Scientist: How does a nanobody grip a surface where acidic and basic side chains lie right beside hydrophobic ones? That is the problem at this site on an archaeal HTH bat-type domain-containing protein.

The target sequence: MFTTLRYPTKQQNLIWLRRRQKDRPSEIANDLNVSRPHVTMEQKRAEDRIQKLIEHAASVNRVKIEHMSARYGIAEGYCHAYDSKTYIIYSPKIGVQNWYVHEGNCGTCDLEDQCKETLRTLAEEWEIGIPPGMPPTELGVYLFERIRRRLKWDKL

The starting nanobody: QVQLVESGGGMVQPGGSLRLSCAASGFTFSDYMMSWVRRAPGKGPEWVSTILESIGKISYAESVEGRFTISRDNAKNTLYLQMNSLKPEDTALYYCAKYDLDSDDPLTAYWGQGTQVTVSS

This is the structural model for those sequences.
Amino acid sequence: MFTTLRYPTKQQNLIWLRRRQKDRPSEIANDLNVSRPHVTMEQKRAEDRIQKLIEHAASVNRVKIEHMSARYGIAEGYCHAYDSKTYIIYSPKIGVQNWYVHEGNCGTCDLEDQCKETLRTLAEEWEIGIPPGMPPTELGVYLFERIRRRLKWDKL
Amino acid sequence: QVQLVESGGGMVQPGGSLRLSCAASGFTFSDYMMSWVRRAPGKGPEWVSTILESIGKISYAESVEGRFTISRDNAKNTLYLQMNSLKPEDTALYYCAKYDLDSDDPLTAYWGQGTQVTVSS
């Protein structure tokens, strides 16, 4: 059985990102000139779509998910094909991406500048500072370990 | 307070070996991503090697892979860099770095004062 996969709408992404940043639903509702229940409903719809997108990316790439948060748009798991720790992220600017701890996550290792750009965008959305001078493989490891700690996944 | 003190540098001939140490205190040593970074005269920082035990990651810059080995002794809170087959281009001030994985502030890695490695005839 195939399912219909949809990215969150523009408003759903706005609401989802602000809620992840801990903005109150009432504040978002006032800014968007909508009801507070509308904000809550659109957040839930966004999270449902993000969960399905992440689950689909894991299925297609043979990643066994160990932990997932649609609220934060991230999963950690393991890819047996590459024998690698793997992260799956969702970002309004980037879409859905798989990151393998080994070199394979860029998919296009020849595109180091594009990999750095993607990681910078993710760091900005998570409000995480980037140490200067790291190659993309090390920067990815650093970034995802910071995220794991914010989610308390290092304590599981 | 986080403290990092590097030692073990010195002068050595090409092809020689040195073992650098980084004594660490003020944090749970085994929990953090740590690196060796070097700075050659007139150049910016160059990443050398990284260890993060929680995910089994050990990595090296291409220029040192096969010659350098990063390791640690958690009982002594000490990070090591075994450097073999040293070349003149390995001449640099070597720092160990502990990366901040918990702060919400814009990052800082914590650095030691460095230990000088000089490879010359």

Colleague: The structures and binding outcomes here all come from a predictive model, not from measurement. Numbering runs sequentially along each chain, with no antibody scheme.

At the start, the binder's T50, K57 and S59 make polar contacts with target E138, while its M33, Y99 and L101 gather around target Y142. Binder D102 and D104 pair with target R149 and R150. This design is the baseline until a step improves on it.

Scientist: What does K57L do in CDR2?

Colleague: It gives a comparable predicted binder, so the baseline stays. Lysine forms a salt bridge with target E138 and rests against V141, whereas leucine keeps only the V141 contact. Hydrophobic packing may make up for the lost charge pair.

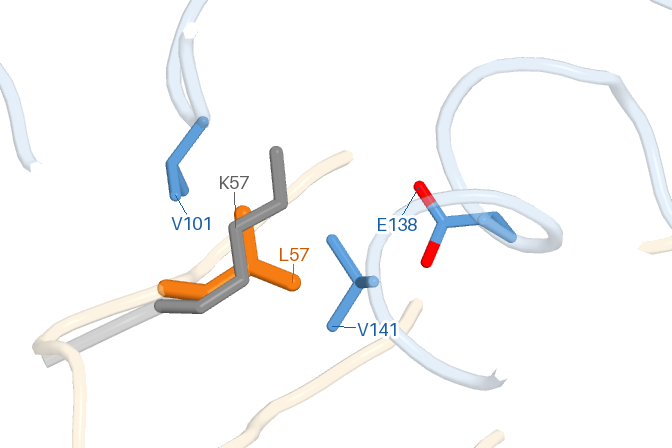
K57L near target E138 and V141, with the old side chain gray, the new one orange and target residues blue. Dashes in these pictures mark polar contacts in a single prediction; a bond that most other predictions lack is treated as absent in the text.

Scientist: And D102Q, in CDR3?

Colleague: That variant is a much poorer predicted binder. Aspartate makes a salt bridge with target R149, and with glutamine the nanobody has no reliable placement. The neutral amide probably gives up that attraction without supplying anything in return.

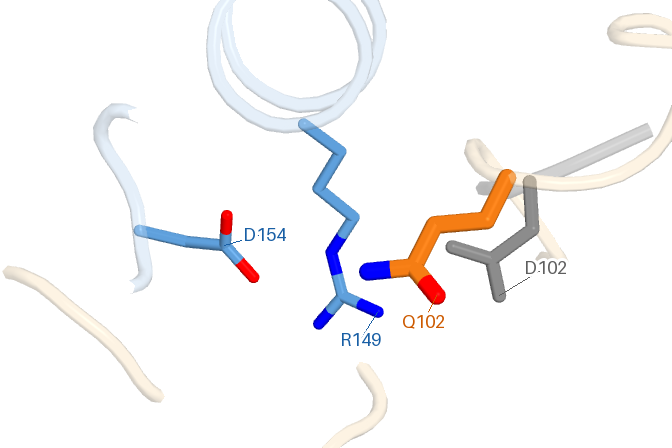
D102Q laid onto the earlier design's pose, beside target R149 and D154.

Scientist: What about L101Y, next door?

Colleague: A poorer predicted binder results. Leucine nestles among target Y142, E145, R146 and R149, where even the charged residues offer hydrocarbon stems to pack against. Tyrosine may be too bulky for that space, though its own contacts are uncertain.

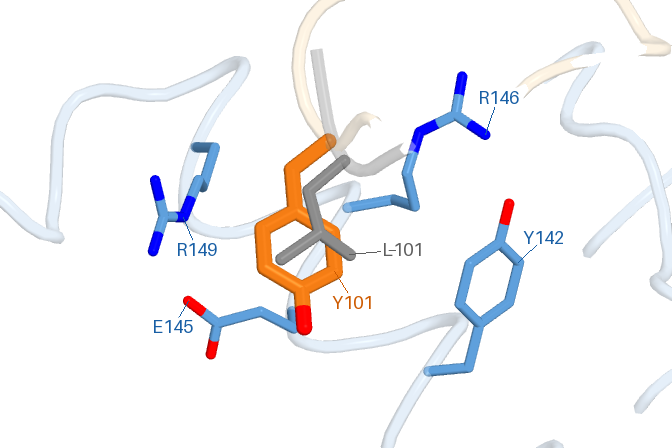
L101Y among target Y142, E145, R146 and R149.

Scientist: How does S103Y fare in the same loop?

Colleague: It is a poorer predicted binder than the baseline. Serine has a backbone hydrogen bond with target R146, and the variant settles into no dependable pose. A large ring might disturb the loop shape that allows this bond.

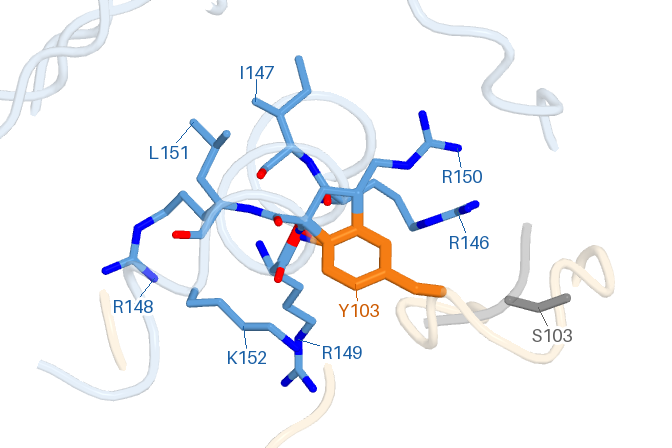
S103Y beside the target stretch from R146 to K152.

Scientist: Suppose one step spans CDR2 and CDR3, with S59M+S103R+L107T?

Colleague: Together they make a far poorer predicted binder. In the baseline, binder S59 hydrogen-bonds to target E138, S103 has its backbone bond with target R146, and L107 just grazes target I130. The variant's placement is unclear. Losing a hydroxyl beside an acid could hurt, as could bringing arginine toward a basic patch, but no edit can be singled out.

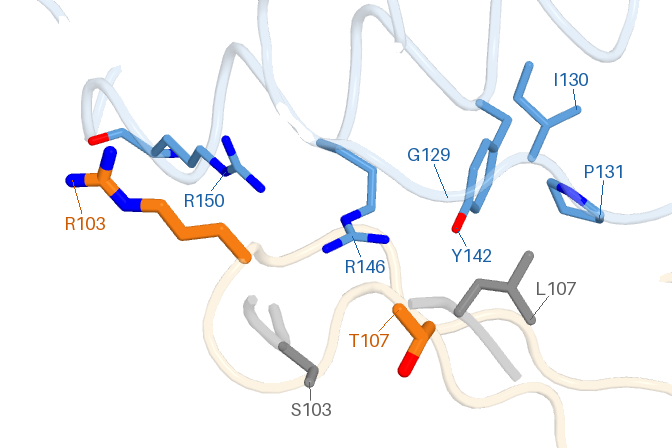
S103R and L107T laid onto the earlier design's pose, near target I130, R146 and R150.

Scientist: What happens with K57R in CDR2?

Colleague: This is a far better predicted binder, and it becomes the baseline. Arginine keeps lysine's salt bridge to target E138 and its packing against V141. Elsewhere, binder S54 gains a hydrogen bond to target E145, and binder I55 meets target K85.

Since leucine matches lysine here, charge alone is an unlikely explanation. Arginine's longer reach and flat guanidinium group may engage the acid in a geometry that seats CDR2 better.

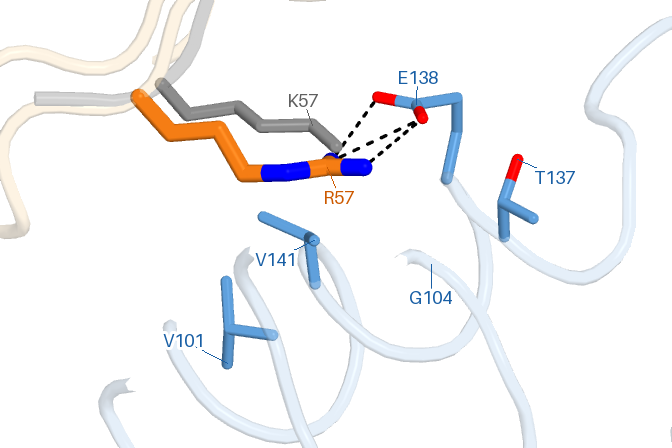
K57R with target T137, E138 and V141.

Scientist: With R57 in place, what does L101E do in CDR3?

Colleague: The predicted binder is much poorer. Leucine lies against target Y142, E145 and R149 in this baseline, and no trustworthy pose emerges with glutamate. Although an arginine is nearby, partly burying a carboxylate beside target E145 is probably costly.

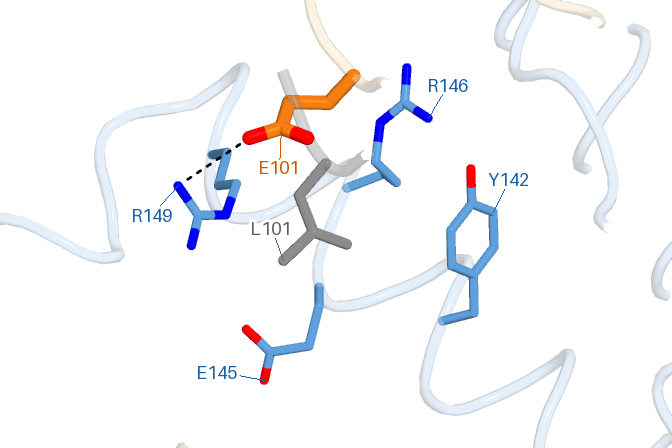
L101E with target Y142, E145, R146 and R149.

Scientist: And Y99I, also in CDR3?

Colleague: It too is a far poorer predicted binder. Tyrosine covers target P131, M134 and Y142, while the isoleucine variant cannot be placed with confidence. Proline, methionine and aromatic side chains all pack well against a flat ring, which a shorter, branched group presumably cannot replace.

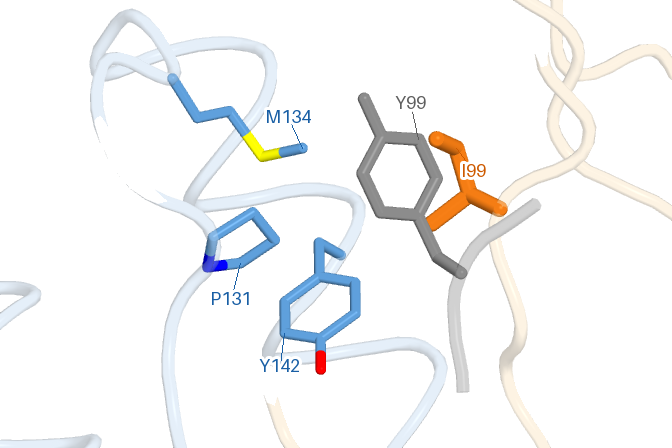
Y99I beside target P131, M134 and Y142.

Scientist: Further along that loop, what comes of D104Y?

Colleague: Predicted binding is essentially unchanged, and the edit is not kept. Aspartate's salt bridge with target R150 gives way to tyrosine packing against the same arginine. Either the interactions are worth about the same, or this position contributes little.

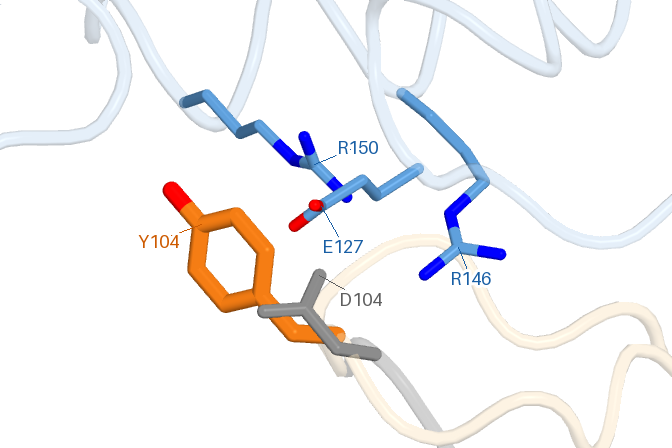
D104Y near target E127, R146 and R150.

Scientist: How about S54R in CDR2?

Colleague: That yields a better predicted binder, so the baseline now carries S54R+K57R. Serine's hydrogen bond to target E145 becomes a salt bridge, and the arginine also packs along target R148. These gains apparently outweigh the closeness of the positive charges and the loss of binder I55's contact with target K85.

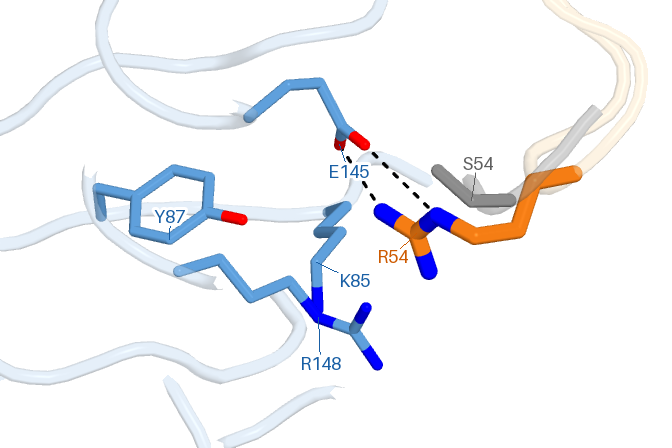
S54R with target K85, Y87, E145 and R148.

Scientist: What does R54S+D102Y+T108S do across CDR2 and CDR3?

Colleague: The combination is a much poorer predicted binder. Binder position 54 drops back to a hydrogen bond with target E145. Y102 still lies against target R149, but replaces the salt bridge with hydrogen bonds to R149 and D154. Binder T108 packs against target G129, I130 and P131, whereas serine finds no lasting contact, and binder M33 loses touch with target E138.

Undoing S54R plausibly explains some of the decline, but this step cannot apportion it.

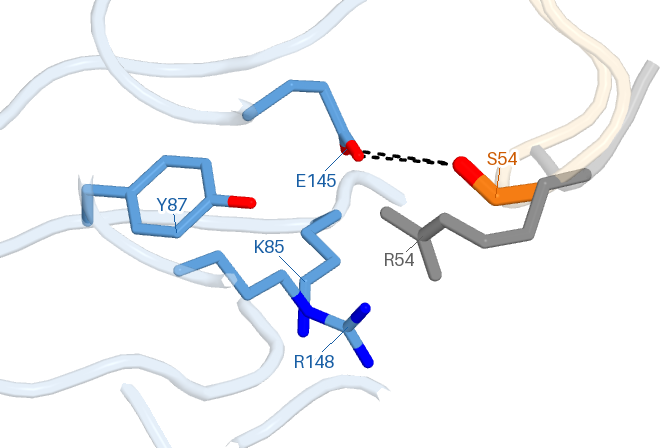
R54S with target K85, Y87, E145 and R148.

Scientist: Then what does T108S do alone?

Colleague: It makes a poorer predicted binder, so threonine stays. Without the methyl group, packing against target G129, I130 and P131 disappears, and serine only brushes Y142. Binder P106 gains a backbone-to-backbone hydrogen bond with target G129, but binder D102 ends up near the like-charged target D154. The methyl seems useful against this loop, and its loss may contribute to the previous result.

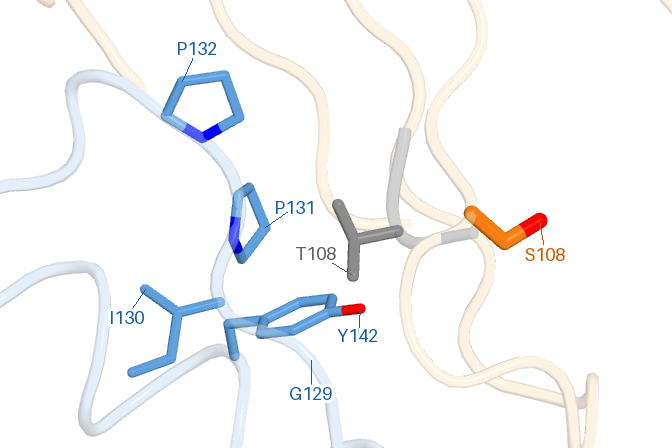
T108S near target G129, I130, P131 and Y142.

Scientist: What about M34E+D102Y+D104P, in CDR1 and CDR3?

Colleague: This set is a better predicted binder and becomes the baseline. Binder position 34 has no persistent target contact before or after. Y102 trades the salt bridge for packing against target R149 and K155 and a hydrogen bond to D154. P104 gives up the salt bridge with target R150 and makes no stable contact.

The neighbours shift too. Binder D31 swaps its backbone hydrogen bond with target R149 for a salt bridge, while approaching the acidic target D154. Binder R54 loses its salt bridge to target E145 and sits near the positive R149, and binder M33 leaves target V141.

Tyrosine may suit this patch of mixed charge, and proline may stiffen CDR3, but the contacts do not reveal which edit is responsible.

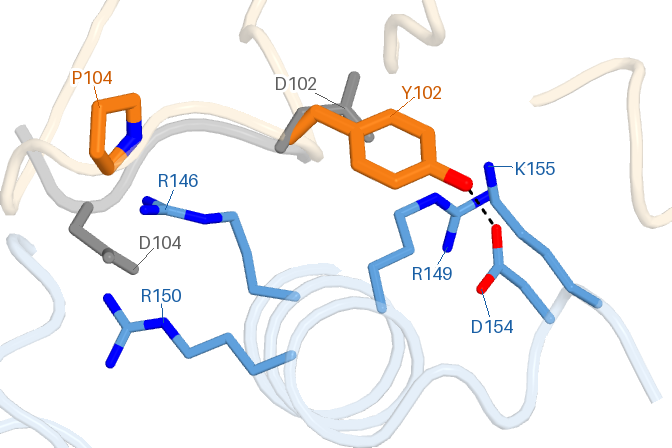
D102Y and D104P beside target R149, R150, D154 and K155.

Scientist: On that baseline, how does D31Q in CDR1 turn out?

Colleague: It is neither a better nor a poorer predicted binder, and D31 remains. Glutamine hydrogen-bonds to target R149 in place of the salt bridge, and it removes the negative charge near target D154. The lost attraction and the relieved repulsion may cancel.

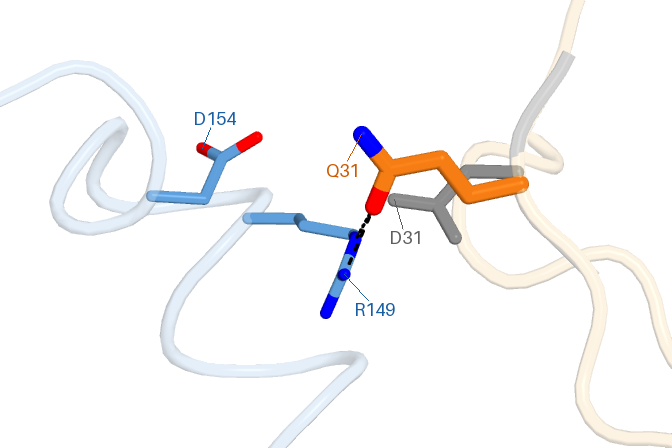
D31Q with target R149 and D154.

Scientist: And S103N in CDR3?

Colleague: The result is a poorer predicted binder. Both residues make the backbone hydrogen bond with target R146, so the contacts do not explain the difference. Taken with the tyrosine and arginine variants, it suggests that a small side chain fits here best.

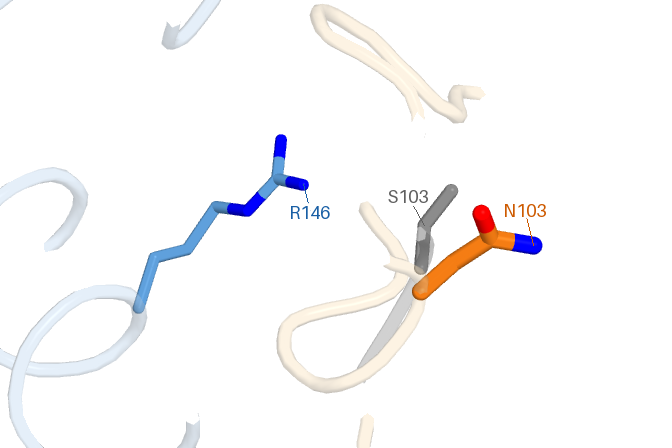
S103N beside target R146.

Scientist: What does L101E do now that its loop contains Y102 and P104?

Colleague: Once again it gives a far poorer predicted binder. Leucine contacts target Y142, E145, R146 and R149, and glutamate leaves the pose unresolved. The same outcome in both backgrounds points to a preference for a compact nonpolar group.

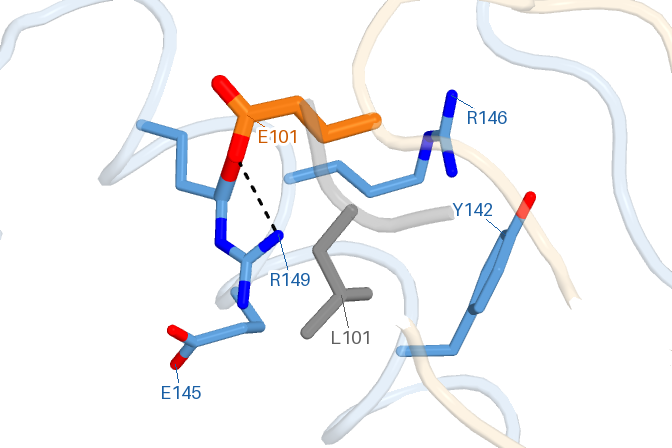
L101E amid target Y142, E145, R146 and R149.

Scientist: Which design is the best overall?

Colleague: The one carrying M34E+S54R+K57R+D102Y+D104P. It is a far better predicted binder than the start, and its interface is modelled with confidence.

Its sequence: QVQLVESGGGMVQPGGSLRLSCAASGFTFSDYMESWVRRAPGKGPEWVSTILERIGRISYAESVEGRFTISRDNAKNTLYLQMNSLKPEDTALYYCAKYDLYSPDPLTAYWGQGTQVTVSS

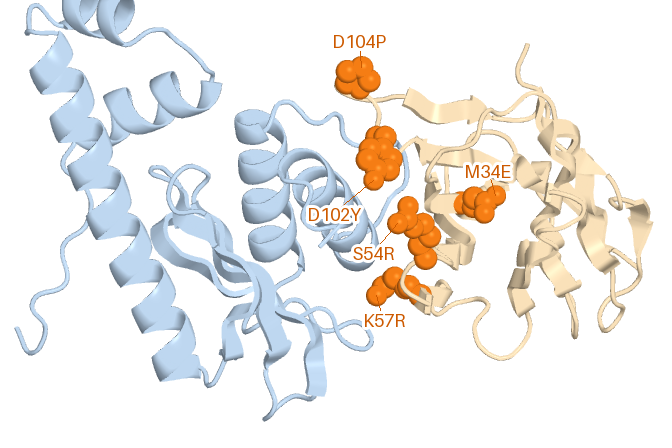
The whole final complex, with the target pale blue, the binder pale orange and side chains that differ from the start as orange spheres.

Scientist: So what does this target want from a binder?

Colleague: The predictions favor a closely fitted hydrophobic centre with polar partners around it. That means an aromatic ring at binder position 99 against target P131, M134 and Y142, and leucine at 101 between target Y142 and its charged neighbours. They strongly favor arginine at 57 facing target E138, alongside the hydroxyls of binder T50 and S59. Framework residues P45, W47 and W111 cover the target's proline-rich loop, though no edit tests them.

The predictions also favor serine at binder position 103. Arginine at 54 and threonine at 108 each beat serine, although the contacts that seem to explain this do not persist in the final design. Tyrosine at 102 reaches target R149, D154 and K155, but it has support only in combination. Binder positions 31 and 104 look more tolerant.

The edits to avoid for predicted binding are an acid or a bulky ring at 101, isoleucine in place of the ring at 99, larger side chains at 103, and glutamine at 102.